# Variants of a minibinder against an Asp23/Gls24 family protein

The target is an Asp23/Gls24 family envelope stress response protein from Pseudonocardiaceae.

Target sequence: MSRVLDVPRELAEPAERGTLTVGHAVVRKVAQHAADQVPGTSRAGKKGTKAKVGGLDNDVDLALDLALQYPAPVRTVVGVVREKVTEEVELLTGYHVRTLAVTVSALLPDVPPRVR

Starting binder sequence: HSLRERMRRRALRIVRASLAVLESAKPGELGESDYEYFYKLARRLARRFDDPGIREAYEKVKAIYEGMRQ

All structures and binding effects here are computed, not measured, and may be mistaken.

Variant 1. Arg10Glu + Asp34Phe on this target: a predicted impairment. Binder position 10, in helix 1, still rests against target Leu91. In helix 2, Phe34 keeps contact with target Val26 but cannot reproduce aspartate's hydrogen bond to the backbone of target Gly23. The binder's nearby loop also loses contacts, including Glu29's salt bridge to target Arg28. Either edit could be responsible.

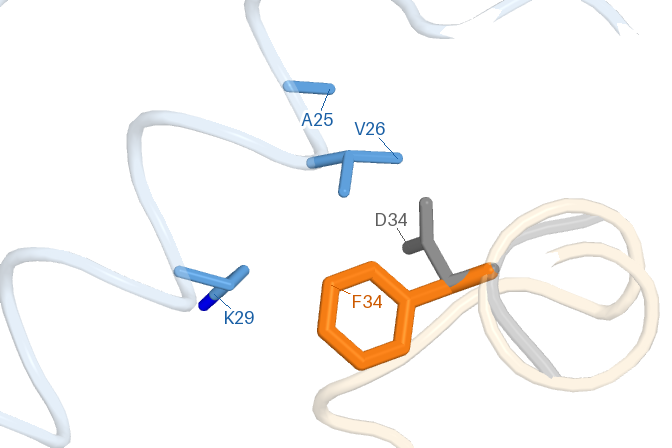
Asp34Phe near target Ala25, Val26 and Lys29, with the old binder laid onto the new pose, the old side chain gray, the new one orange and target residues blue. These views use one predicted model apiece and draw its polar contacts as dashes; only those that persist from model to model count as bonds in the text.

Variant 2. Ala20Leu + Glu29Pro is expected to weaken binding greatly. Leu20 in helix 1 meets target His33, as alanine does. Proline in the loop, however, gives up Glu29's salt bridges to target Arg28 and Lys29. Leaving that positive patch unpaired is a plausible cause, though the edits are not separated.

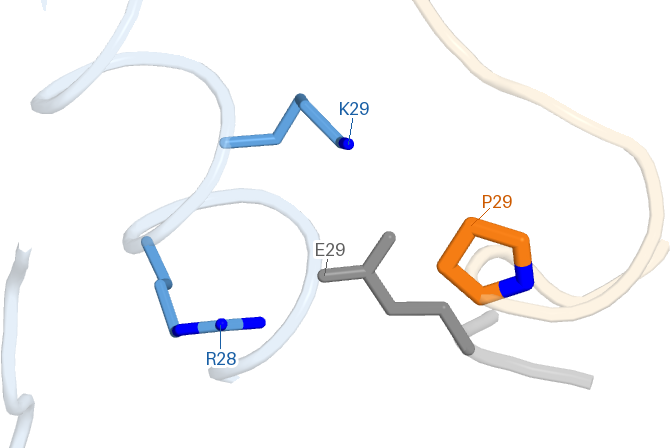
Glu29Pro beside target Arg28 and Lys29.

Variant 3. Our model estimates that Arg10Tyr + Tyr37Glu sharply diminishes binding. In the starting binder, Arg10 lies against target Leu91, while Tyr37 in helix 2 covers target Val22 and hydrogen-bonds to the backbone of target Leu92. Glutamate probably suits that nonpolar spot poorly, but the variant cannot be placed reliably, so its contacts are unknown.

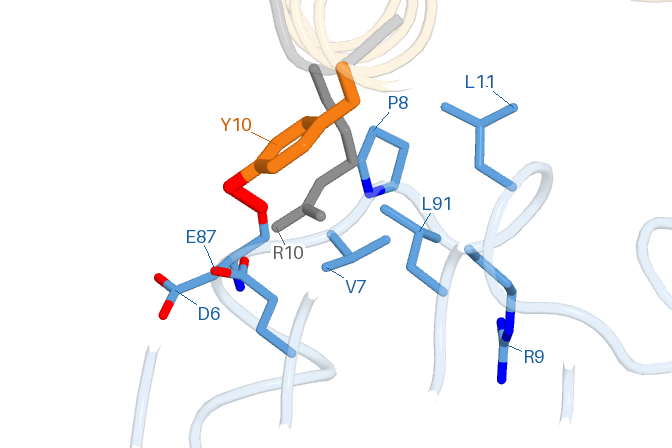
Arg10Tyr with target residues including Val7, Glu87 and Leu91.

Variant 4. The Arg10Asn + Asp34Phe change badly hurts predicted binding. Asn10 leaves target Leu91 and only grazes target Leu5. Phe34 again forfeits the backbone hydrogen bond, and the binder shifts, taking Tyr37 off target Val22. Only position 10 differs from variant 1, so alongside Phe34, asparagine appears costlier than glutamate, perhaps because it is shorter.

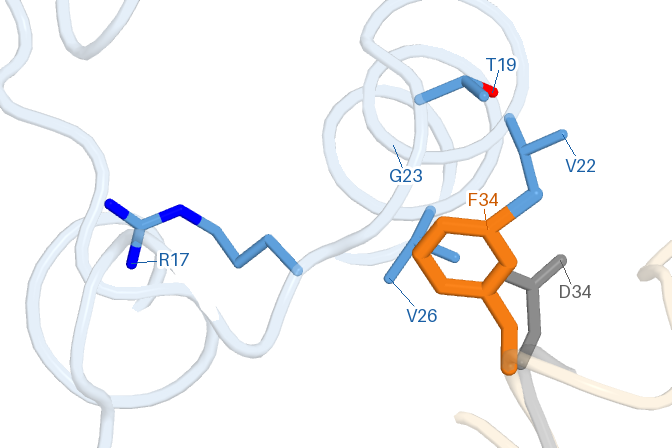
Asp34Phe near target Val22, Gly23 and Val26, with the old binder laid onto the new pose.

Variant 5. Basically, Arg9Met + Ala17Ile pushes predicted binding upward. Position 9 has no lasting target contact before or after. Ile17, in helix 1, keeps alanine's contact with target Leu92 and also reaches target Glu88. Binder Arg13 gains a salt bridge to that glutamate and replaces Arg10 against target Leu91. Better filling at position 17 is the likelier explanation, although neither edit is tested alone. Both carry forward into the best design so far.

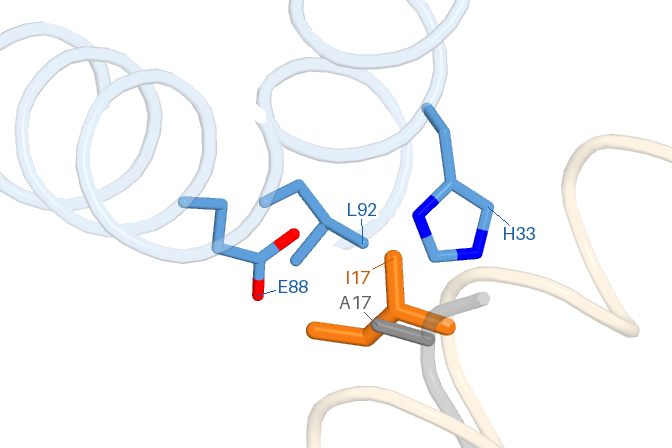
Ala17Ile among target His33, Glu88 and Leu92.

Variant 6. Arg6Leu + Asp34Tyr on this target: a large predicted impairment. Binder position 6 stays clear of the interface. Tyr34 loses aspartate's contact with target Val26 and merely brushes target Gly23 and Thr93 as the binder moves. Every variant with a ring at position 34 has fared worse, suggesting that bulk fits poorly there, though each includes a second edit.

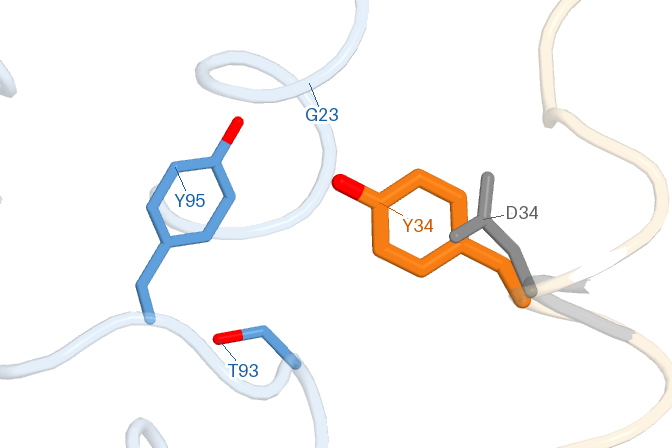
Asp34Tyr near target Gly23, Thr93 and Tyr95, with the old binder laid onto the new pose.

Variant 7. Ser18Arg + Leu30Ser is expected to weaken binding severely. Beforehand, binder Ser18 just reaches target Leu92, and Leu30 in the loop sits on target Ala25. A bulky charge near a nonpolar surface and the loss of a hydrophobic loop contact could both matter, but no dependable pose emerges to distinguish them.

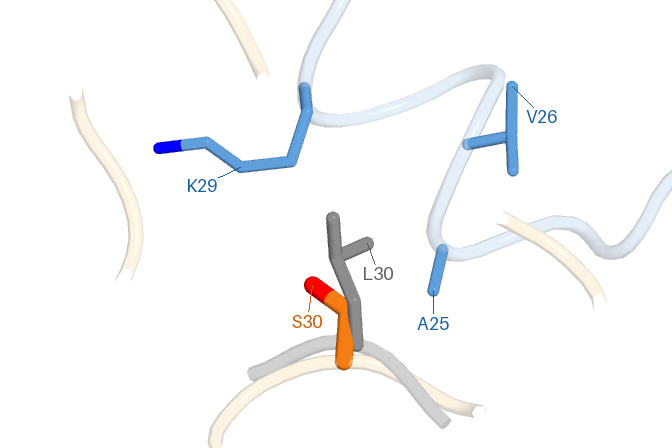
Leu30Ser near target Ala25, Val26 and Lys29, with the variant laid onto the earlier design's pose.

Variant 8. Our model estimates that Ser33Ile greatly diminishes binding. Neither side chain at this helix 2 position holds a target contact, so direct interactions do not explain the result. The binder shifts, with Val21 leaving target Val30 and Leu30 leaving target Ala25. Serine may help shape the junction between loop and helix.

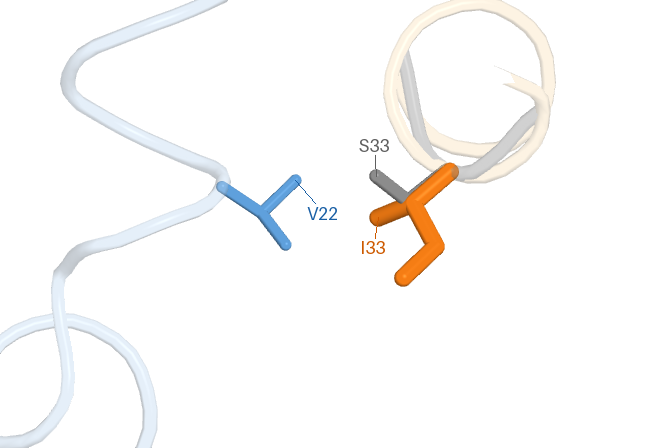
Ser33Ile near target Val22, with the old binder laid onto the new pose.

Variant 9. The Arg6Glu change is about neutral for predicted binding. Neither residue at this helix 1 position engages the target steadily, which probably explains why reversing the charge is tolerated. The edit is not kept.

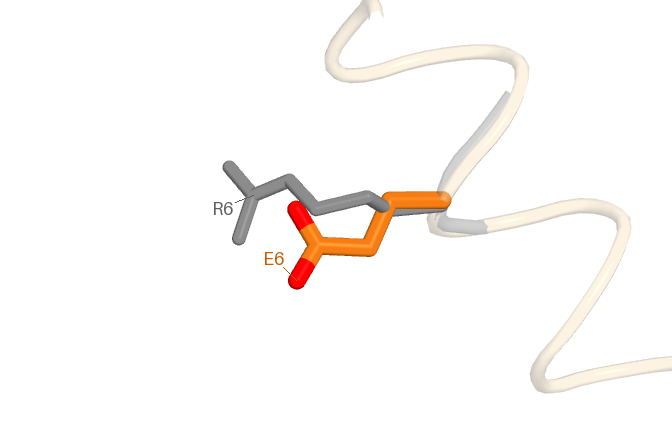
Arg6Glu, with the old binder laid onto the new pose and no target residue close enough to draw.

Variant 10. Basically, Glu29Arg pushes predicted binding far downward. The binder loop's salt bridges to target Arg28 and Lys29 give way to a positive charge beside those same positive residues. This single edit supports the reading of variant 2: the patch appears to favor an acidic partner.

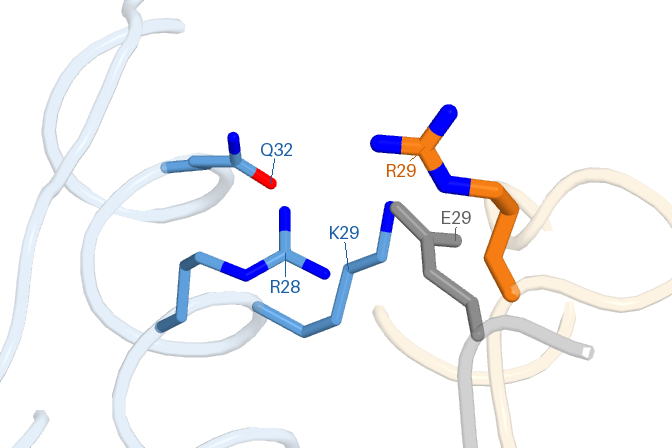
Glu29Arg beside target Arg28, Lys29 and Gln32.

Variant 11. Arg44Ala on this target: a predicted wash. Binder Arg44, in helix 2, pairs with target Glu16 in the starting complex but has no steady partner in the best design so far, so there seems little to lose. Alanine only skims target Leu11, and the edit is not kept.

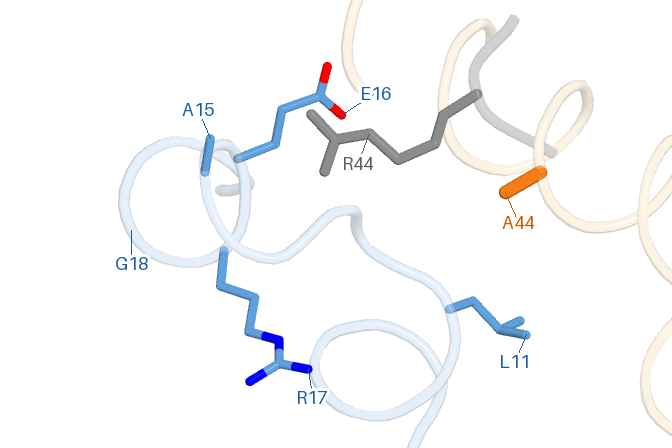
Arg44Ala near target Leu11, Glu16 and Arg17.

Variant 12. Arg13Ile + Tyr37Met is expected to weaken binding drastically. Binder Arg13 bridges to target Glu87 and Glu88, which isoleucine cannot do. Methionine lacks the ring and hydroxyl of Tyr37, a residue that lies on target Leu20 and Val22 and bonds to the target backbone. The variant has no reliable pose, and either loss could be decisive.

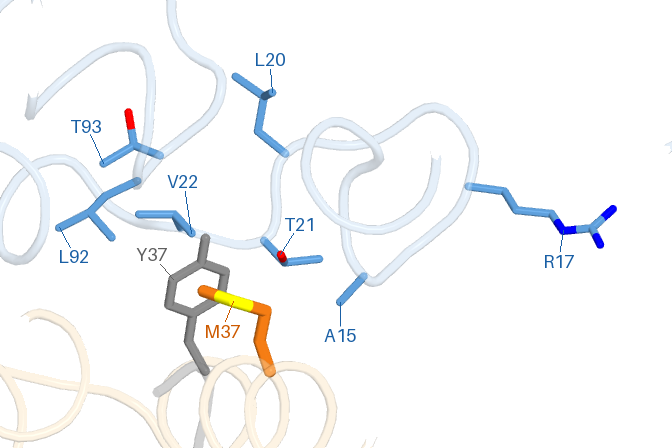
Tyr37Met with target residues including Leu20, Val22 and Leu92.

Variant 13. Our model estimates that Ile17Leu + Tyr37Arg strongly diminishes binding. The contacts do not readily explain this. Binder Leu17 keeps isoleucine's partners and adds target His33 and Ala34, while Arg37 leaves target Leu20 but hydrogen-bonds to the backbone of target Leu92 and Thr93. Putting a flexible, charged side chain in an aromatic ring's place may cost more than those bonds repay.

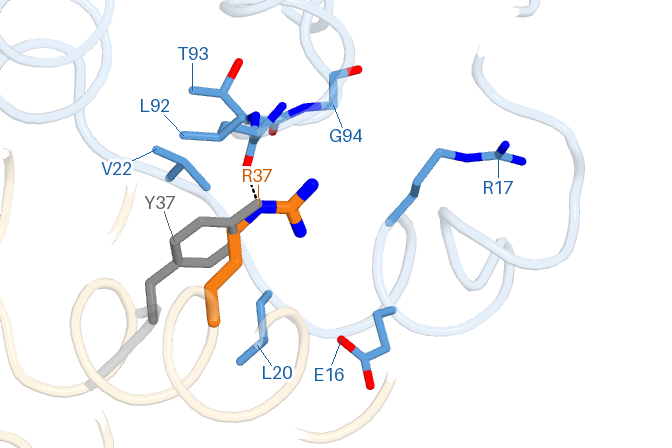
Tyr37Arg among target Leu20, Val22, Leu92 and Thr93.

Variant 14. The Leu30Phe change helps predicted binding. Where leucine in the binder loop touches target Ala25, phenylalanine spreads across target Ala25, Val26 and Lys29, and this broader nonpolar contact likely accounts for the gain. Binder Tyr37 also settles against target Leu92, and Arg44 regains its bridge to target Glu16. The edit joins the best design so far.

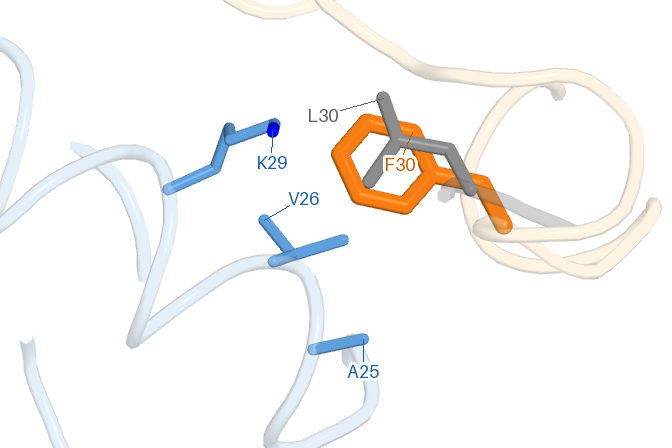
Leu30Phe beside target Ala25, Val26 and Lys29.

Variant 15. Basically, Ile17Leu moves predicted binding nowhere. Leucine loses target His33 but stays against target Glu88 and Leu92, so either aliphatic side chain seems adequate. This points toward Tyr37Arg as the liability in variant 13, although that binder lacks Phe30. Isoleucine stays.

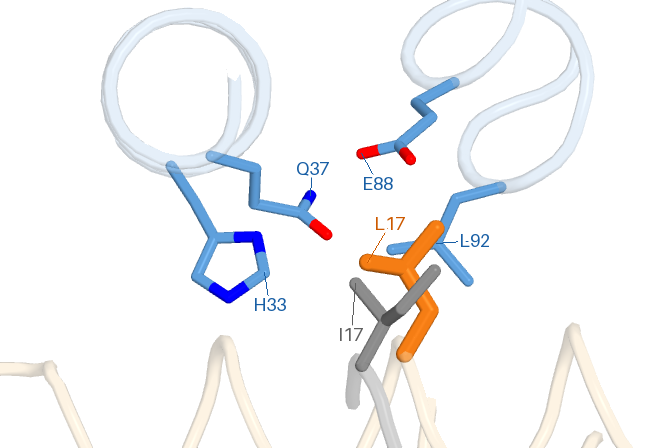
Ile17Leu among target His33, Gln37, Glu88 and Leu92.

Variant 16. Val21Ala on this target: a predicted impairment. Valine in helix 1 nestles against target Lys29 and Val30, whereas alanine scarcely reaches the lysine. Binder Ile17 also loses target His33. The smaller side chain probably leaves this part of the interface underfilled.

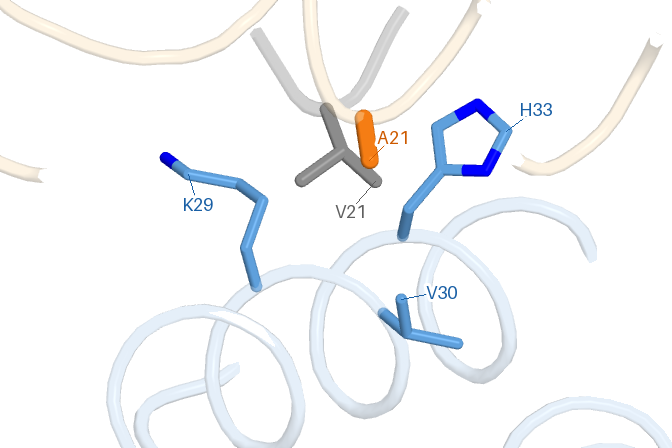
Val21Ala near target Lys29, Val30 and His33.

Variant 17. Arg47Glu + Gly67Lys is expected to leave binding about as it is. These positions, in binder helices 2 and 3, make no persistent target contact before or after, which may explain their tolerance even though the pose moves. Neither edit is kept.

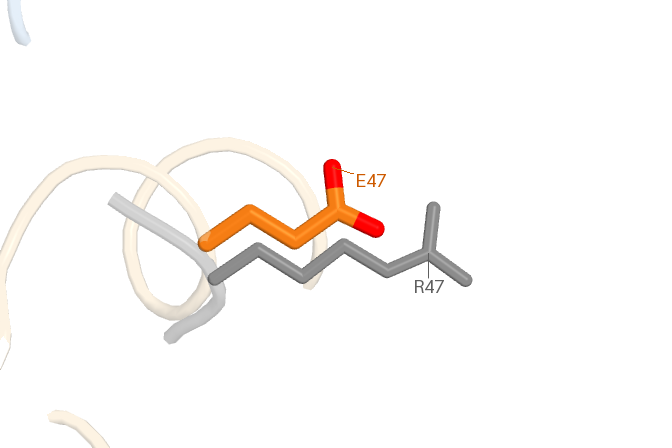
Arg47Glu, with no target residue close enough to draw.

Variant 18. Our model estimates that Arg44Ala + Leu45Gln hardly changes binding. Helix 2 loses Arg44's salt bridge to target Glu16 and Leu45's contact with target Leu11, and the binder shifts. These contacts appear dispensable, a reminder that an interaction seen in a structure need not contribute much. Neither edit carries forward.

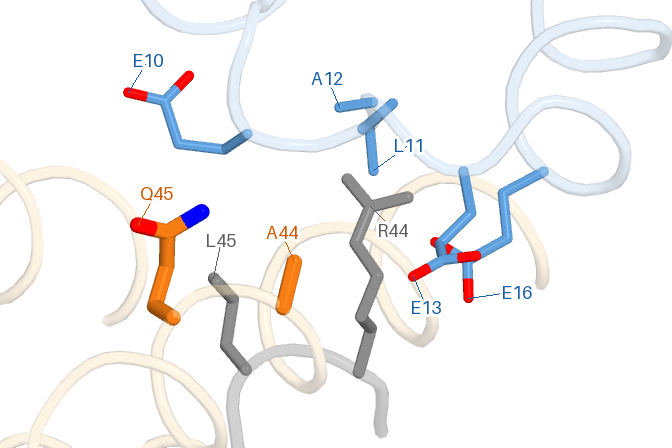
Arg44Ala + Leu45Gln near target Glu10, Leu11 and Glu16.

Variant 19. The Phe38Leu change is roughly neutral for predicted binding. Phenylalanine in helix 2 leans on target Val26, while leucine meets target Leu92 instead. One hydrophobic contact seems to stand in for another, and phenylalanine stays.

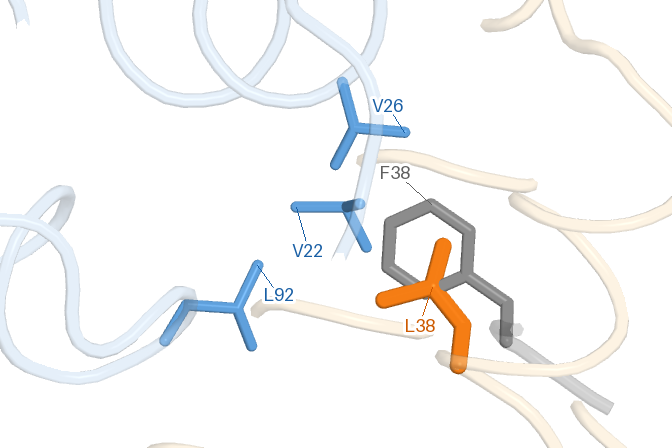
Phe38Leu among target Val22, Val26 and Leu92.

The best design overall is variant 14, which carries Arg9Met + Ala17Ile + Leu30Phe and is predicted to bind far better than the start.

Final binder sequence: HSLRERMRMRALRIVRISLAVLESAKPGEFGESDYEYFYKLARRLARRFDDPGIREAYEKVKAIYEGMRQ

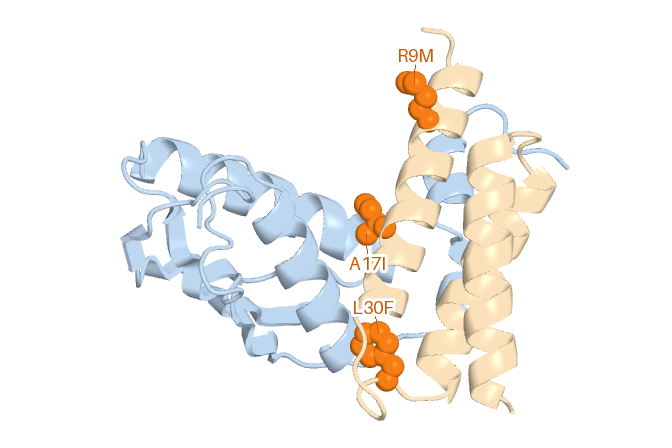
The whole final complex, with the target pale blue, the binder pale orange and the side chains that differ from the start as orange spheres.

The predictions favor a binder that fills the target's nonpolar surface around Val26, Val30 and Leu92. That means isoleucine or leucine at binder position 17, valine over alanine at 21, phenylalanine over leucine at 30, and either phenylalanine or leucine at 38. They also favor glutamate at binder position 29, facing target Arg28 and Lys29. On the less direct evidence of paired edits, they favor keeping binder Arg13 opposite target Glu87 and Glu88, and binder Asp34 and Tyr37, which combine close packing with hydrogen bonds to the target backbone.

The same predictions argue against a positive charge at binder position 29, isoleucine at 33 and, more tentatively, aromatic rings at 34 or charged residues at 37. Binder positions 6, 44, 45, 47 and 67 tolerate the edits tried and appear to leave the most freedom.